Mutating a minibinder against a Kribbella oxidoreductase

The target was an LLM class flavin-dependent oxidoreductase from Kribbella.

Target sequence: MTTAERQVPAAAGRGSSREVDYTRPLLLGYILKHLLMTDGELADTKVQLEEFAEVEGFAMGTIYTEETATTPAAFEALIEAVNRYEVTTVVIPGQLHFSALAITHNVKDTFERATGARVVIASSLP

Starting binder sequence: SLSPETRAKIRSYQGKFARLAAELARARRAGSPRADAIMEELRRLHREAARELGDSIVYLFPFVMEVVRPALNQ

A model of the two together, with the target as the first chain:
């Protein structure tokens, strides 16, 4: 049974081969591509978030990728999207991807309180 | 709050990362191909630290970025 909250469309609709069913709740993702992450690891991590969404019954929306932890524009875009589309859940690969932003000592709790969305961890990826 | 054992592990990793970052900075200033090998060592050390510290890696990682970022700007 879907919640009473409003569903938002997936970012690409059915255009991509893995875009799914609008009756699934929208999931947004976030990855910090830190200096010790390779391009191959980033690509693998995106696949893992997409697989998490499929297994957990979400429609995977945008995976925001941060390049610069000190001016986290993608993090700000994520907050805006969560609030705009009333998203209830965001997925990250592991705690590091929020905590490395260094904007507060508890980024996850701060994000959840500010947006009302729940942050879930797909796996404890570095 | 962190156990004394975990704090000691973090300090030990900080030392290892600081030494490798200093080597990286020197290799990059010299234009040495050794810089690529040192980056691979840093990546391996990061993965080892993540396995050993689990979620406590979040207390190590800010230090790691503070030493590695300047070394890459050489």
């Amino acid at each position: 049974m879907t919640t009473a909250e409003r569903q938002v469309p997936a970012a690409a609709g059915r255009g991509s081969s893995r875009e799914v069913d609008y009756t699934r709740p929208l999931l947004l993702g976030y990855i910090l591509k830190h200096l010790l992450m390779t391009d191959g690891e980033l690509a693998d991590t995106k696949v893992q978030l997409e697989e998490f969404a499929e297994v957990e019954g979400f429609a995977m929306g945008t995976i925001y990728t941060e390049e610069t932890a000190t001016t986290p524009a993608a993090f700000e875009a994520l907050i805006e999207a969560v609030n705009r589309y009333e998203v209830t859940t965001v997925v990250i690969p592991g705690q590091l991807h929020f905590s490395a932003l260094a904007i507060t000592h508890n980024v996850k709790d701060t994000f959840e309180r500010a947006t009302g969305a729940r942050v879930v961890i797909a796996s404890s990826l570095p | 709050s962190l156990s004394p054992e975990t704090r000691a592990k973090i300090r030990s990793y900080q030392g290892k990362f600081a030494r490798l970052a200093a080597e990286l900075a020197r290799a990059r200033r010299a234009g040495s191909p050794r810089a690529d090998a040192i980056m691979e060592e840093l990546r391996r050390l990061h993965r080892e630290a993540a396995r050993e510290l689990g979620d406590s890696i979040v207390y190590l990682f800010p230090f790691v970025m503070e030493v590695v970022r300047p070394a890459l700007n050489q």

All structures and changes in binding described here were predicted by computer, and none was measured at the bench.

The first design carried p.Met65Phe, and the predicted effect was strongly negative. In the parent, Met65 on the binder's third helix lay against target Leu35 and Leu36, whereas the mutant could not be placed reliably on the target. Methionine can bend around neighbouring leucines, and a rigid ring was probably harder to fit.

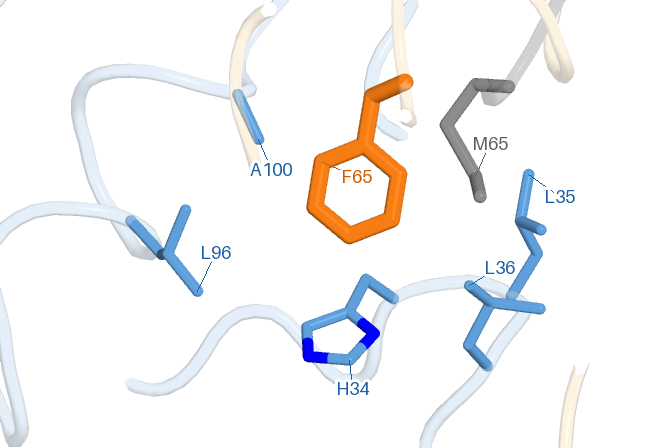
p.Met65Phe near target Leu35 and Leu36, with the old side chain in gray, the new one in orange and target residues in blue. Each close-up shows one of several predicted models, with close polar atoms joined by dashes; a bond that most other predictions lack is treated as absent in the text.

With p.Arg43Ile, in the second helix, predicted binding was much weaker. The binder's arginine had rested on Leu36 and Thr38 in a target loop, and no dependable arrangement emerged without it. Isoleucine is hydrophobic but short and branched, so it may have lacked the reach, the charge or both.

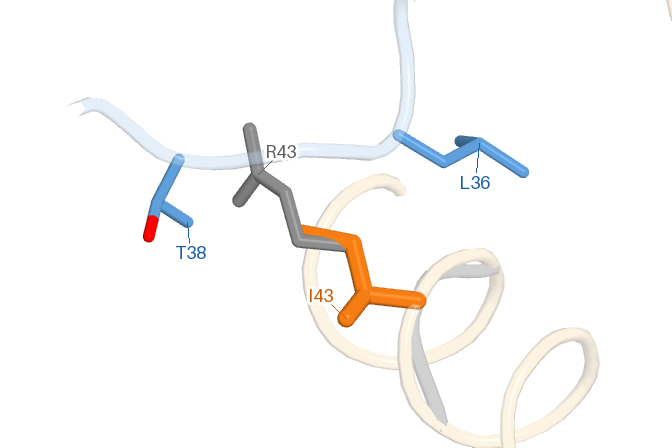
p.Arg43Ile, overlaid on the parent's pose, with target Leu36 and Thr38.

The mutation p.His46Gln brought a large predicted loss. His46, one turn further along that helix, had contacted target Leu36 and Pro126; with glutamine, the binder's position became uncertain. Glutamine retains hydrogen-bonding groups, which suggested that the flat aromatic ring was what mattered.

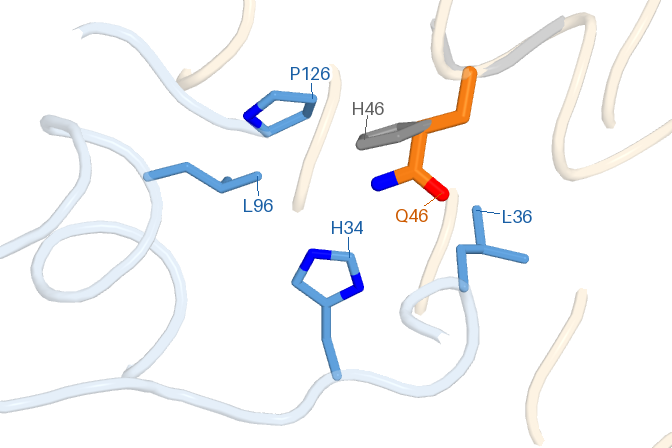
p.His46Gln, overlaid on the parent's pose, with target His34, Leu36 and Pro126.

In the first helix, p.Phe17Ser was predicted to be severely damaging. Binder Phe17 only grazed target Leu36, yet the serine design had no well-defined binding mode. So slight a contact hardly explained this, though a small polar residue might have disturbed the binder's own packing.

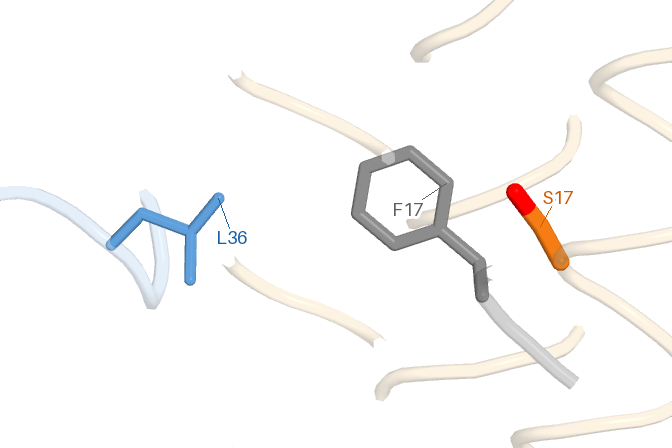
p.Phe17Ser beside target Leu36.

The p.Arg43Asp design ranked far worse than the parent. Arginine's contacts with target Leu36 and Thr38 gave way to an unresolved interface. Aspartate both shortens the side chain and reverses its charge, plausibly a poor match near target Glu41, which formed a salt bridge with binder Arg47.

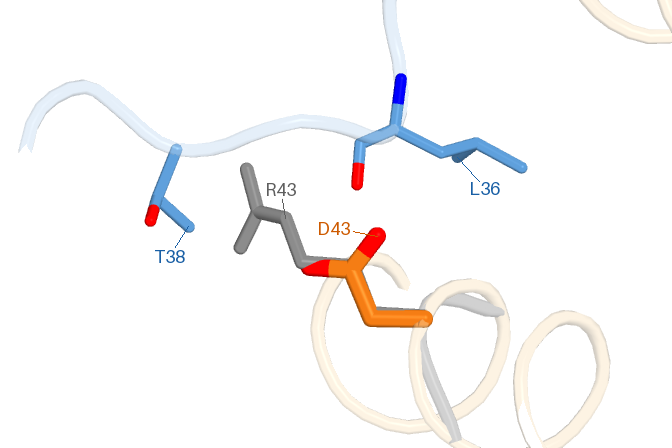
p.Arg43Asp, superposed on the parent's pose, with target Leu36 and Thr38.

Near the binder's C-terminus, p.Leu72Ile was predicted to be tolerated, with essentially no change. Isoleucine met target Leu35 just as leucine had, although binder His46 lost its contact with target Pro126, and binder Val58 its contact with Ser99. Either aliphatic shape seemed adequate, and the parent was kept.

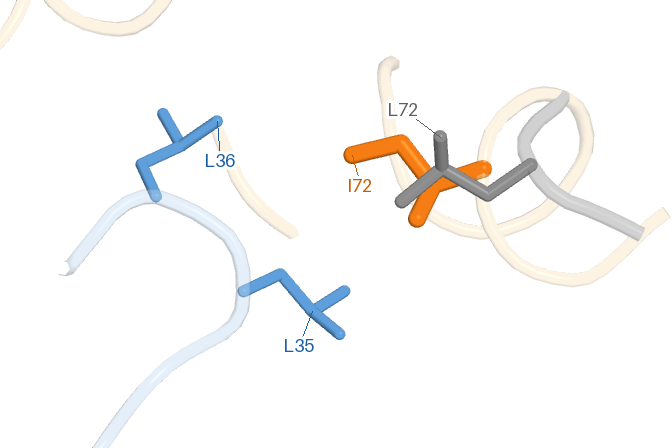
p.Leu72Ile with target Leu35 and Leu36.

For p.Arg43Glu, the predicted loss was again large. No convincing complex remained to compare with arginine's packing against target Leu36 and Thr38. Glutamate's extra methylene over aspartate was no remedy, perhaps because it is still acidic and still shorter than arginine.

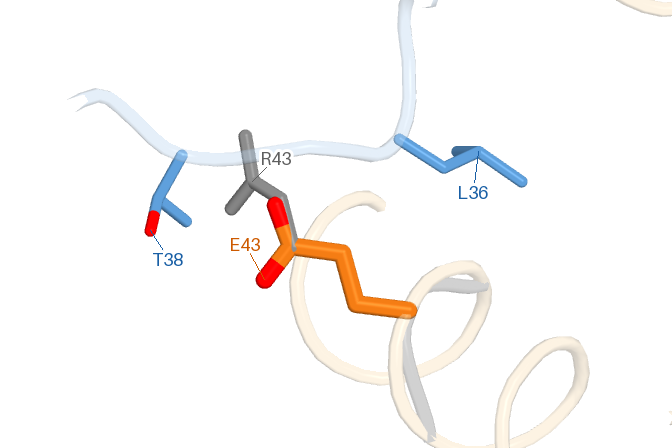
p.Arg43Glu, superposed on the parent's pose, with target Leu36 and Thr38.

Predicted binding was far weaker with p.Phe61Ala. From the binder's third helix, Phe61 had bridged His34 in the target loop and Leu96 and Ala100 in a target helix. The alanine design found no settled position, presumably because a methyl group cannot span that largely hydrophobic surface.

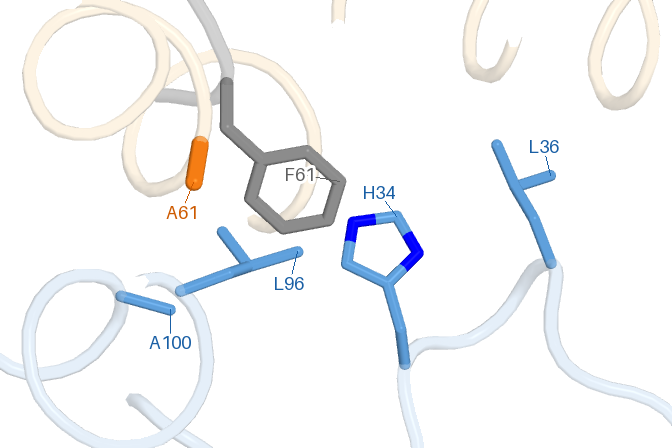
p.Phe61Ala among target His34, Leu36, Leu96 and Ala100.

Two turns further on, p.Arg69Val had a strongly negative predicted effect. Binder Arg69 had leaned on target Leu35, and with valine the docking became unreliable. Arginine's long aliphatic stem can cover a leucine while its charge stays in water. Valine offers less reach and is also less favourable in a helix.

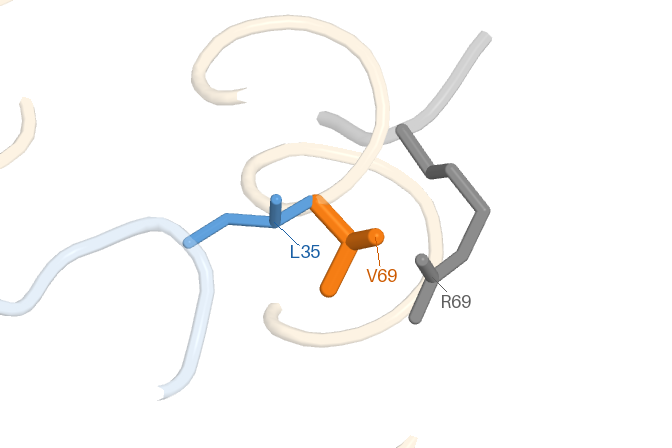
p.Arg69Val, placed on the parent's pose, with target Leu35.

The design with p.Asp55Tyr ranked much worse. Asp55, near the start of the binder's third helix, had only brushed target Gln95, and the tyrosine version gave no trustworthy complex. The bulky ring may have crowded this edge of the site, although the old contact alone did not establish that.

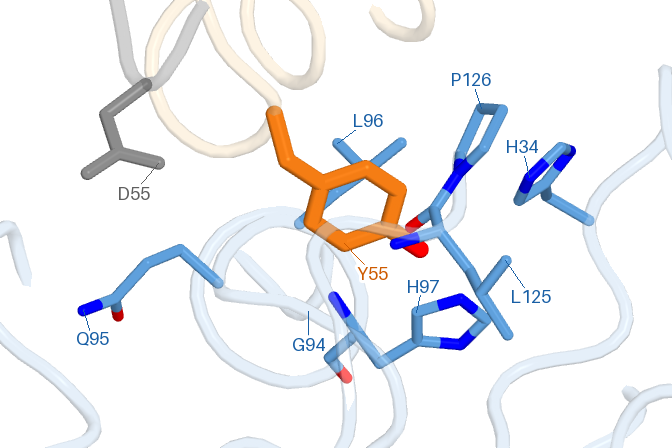
p.Asp55Tyr, placed on the parent's pose, near target Gln95, Leu96 and Pro126.

Next, p.Arg43Thr was predicted to be highly damaging. Once more, replacing the arginine that lay across target Leu36 and Thr38 left the binder's placement in doubt. Hydrophobic, acidic and neutral polar replacements had all fared alike, pointing to a need for length, positive charge or both.

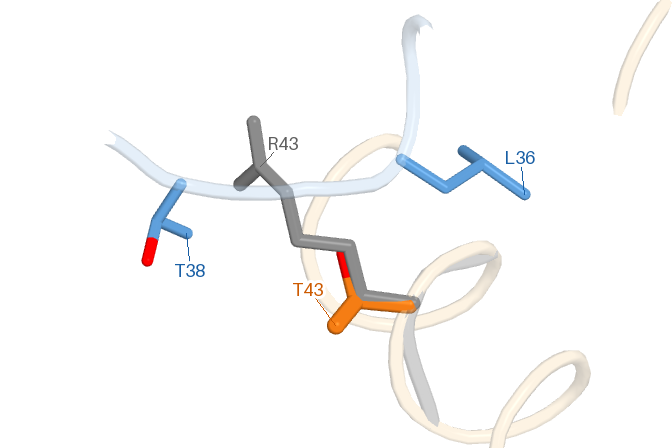
p.Arg43Thr, overlaid on the parent's pose, with target Leu36 and Thr38.

The predicted effect of p.Phe17Val was roughly neutral. Valine made no consistent target contact where phenylalanine had skimmed Leu36. Elsewhere, binder His46 picked up target His34, and binder Val58 lost Ser99. The ring's direct contact therefore looked dispensable, but the mutation was not carried forward.

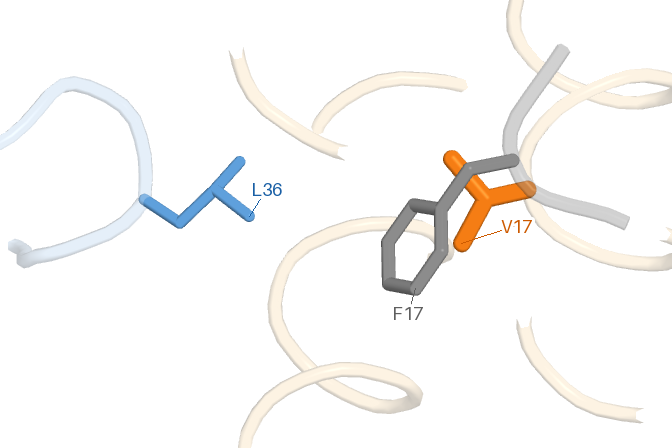
p.Phe17Val beside target Leu36.

With p.Asp55Asn came a clear predicted gain. Asparagine sat properly against target Gln95, which aspartate had scarcely reached. Binder Ile57 also gained a contact with target Pro126 and binder Val58 one with Leu96, while binder His46 lost Pro126. A neutral amide is cheaper to desolvate than a carboxylate and, unlike tyrosine, adds almost no bulk, which may have let the helix settle closer. This design became the parent.

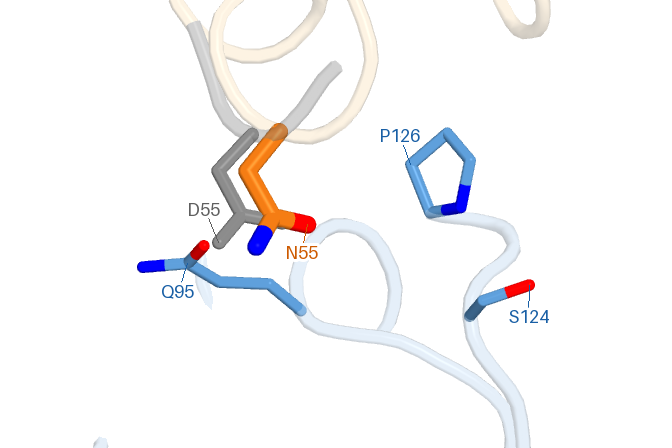
p.Asp55Asn with target Gln95, Ser124 and Pro126.

On that background, p.Val58Ala ranked about level with the parent. Binder Val58 had packed against target Leu96 and Ser99, and alanine touched both only lightly. That packing apparently contributed little, but trimming it offered no advantage, so valine stayed.

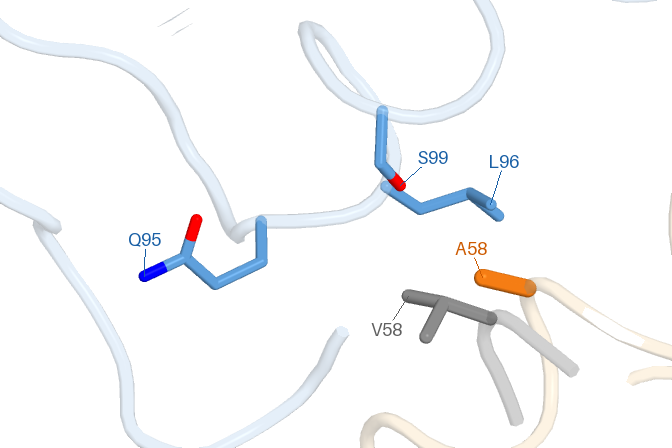
p.Val58Ala with target Gln95, Leu96 and Ser99.

Introduced into the Asn55 parent, p.Phe61Ala again produced a large predicted loss. The ring's contacts with target His34, Leu96 and Ala100 were replaced by no credible interface. The improvement at binder position 55 evidently could not make up for this central side chain.

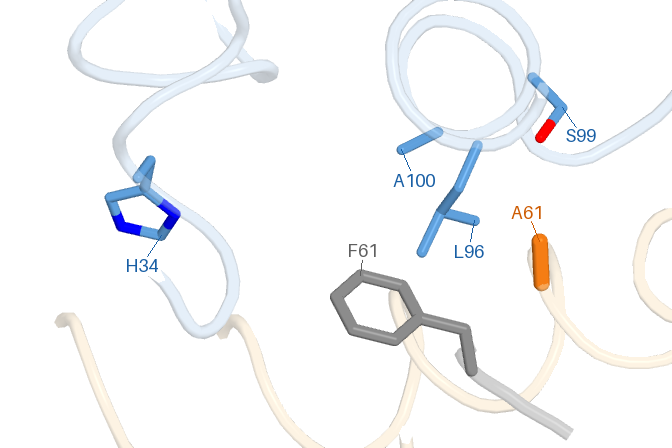
p.Phe61Ala among target His34, Leu96, Ser99 and Ala100.

The p.Phe17Leu design ranked far below the parent. Phenylalanine's glancing contact with target Leu36 was all it had offered the interface, yet with leucine the complex was poorly defined. Valine had been tolerated, albeit in the earlier parent, so neither size nor hydrophobicity gave a simple rule, and the contacts left the result unexplained.

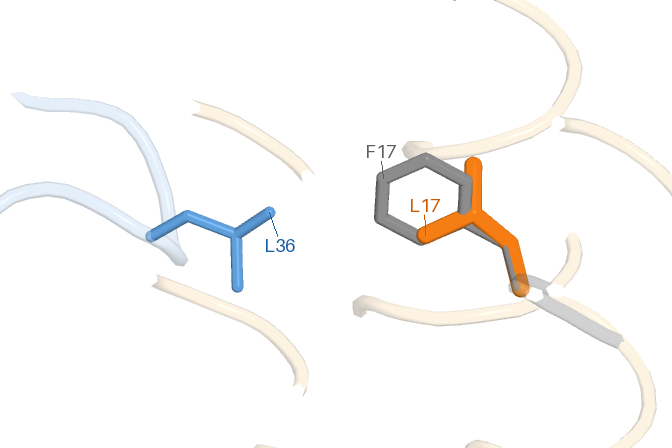
p.Phe17Leu, overlaid on the parent's pose, with target Leu36.

Predicted binding was much stronger with p.His46Trp. In the parent, binder His46 contacted only target Leu36, whereas tryptophan covered both Leu36 and His34. Together with the glutamine result, this suggested that the position rewards an aromatic face, with the broader indole burying more of the target loop. The mutation was kept.

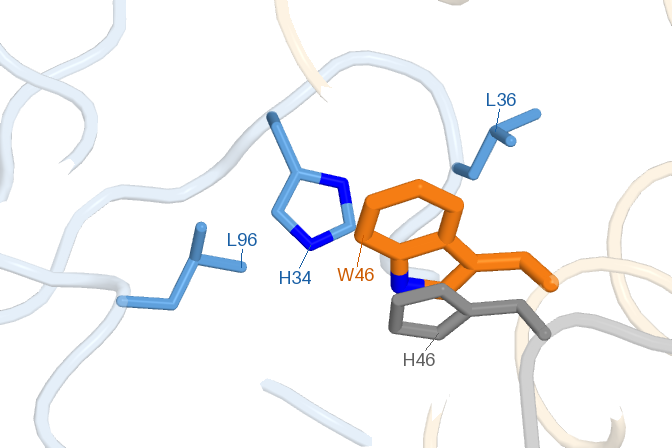
p.His46Trp with target His34, Leu36 and Leu96.

The best design overall was thus p.His46Trp/p.Asp55Asn, which ranked far better than the starting binder and had a confidently predicted interface.

Final binder sequence: SLSPETRAKIRSYQGKFARLAAELARARRAGSPRADAIMEELRRLWREAARELGNSIVYLFPFVMEVVRPALNQ

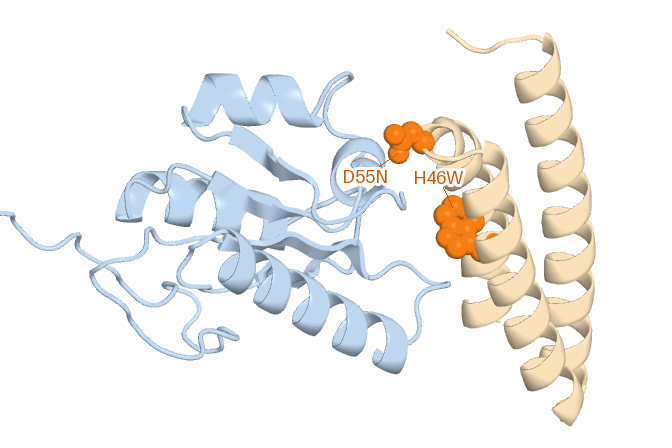
The final complex, with the target in pale blue, the binder in pale orange and the side chains changed from the start as orange spheres.

The predictions favoured a binder that covered the target's His34, Leu35 and Leu36 loop and the adjacent helix using two helices of its own. Aromatic residues were central: binder Trp46 against target His34 and Leu36, and binder Phe61 against Leu32, His34, Leu96 and Ala100. Flexible Met65 suited the target's two loop leucines. Arginine was preferred at binder position 43, over target Leu36 and Thr38, and at 69, over Leu35. At 55, a small neutral amide best matched target Gln95.

Binder Arg47 paired with target Glu41, Ala50 and Ile57 met Pro126, and Val68 met Leu35, but these positions were never varied. There was some latitude at binder position 58 (valine or alanine) and 72 (leucine or isoleucine). The predictions argued against shorter or acidic residues at 43, glutamine at 46, tyrosine at 55, alanine at 61, phenylalanine at 65 and valine at 69. They also favoured leaving Phe17 alone, since serine and leucine there were predicted to be costly despite its minimal contact with the target.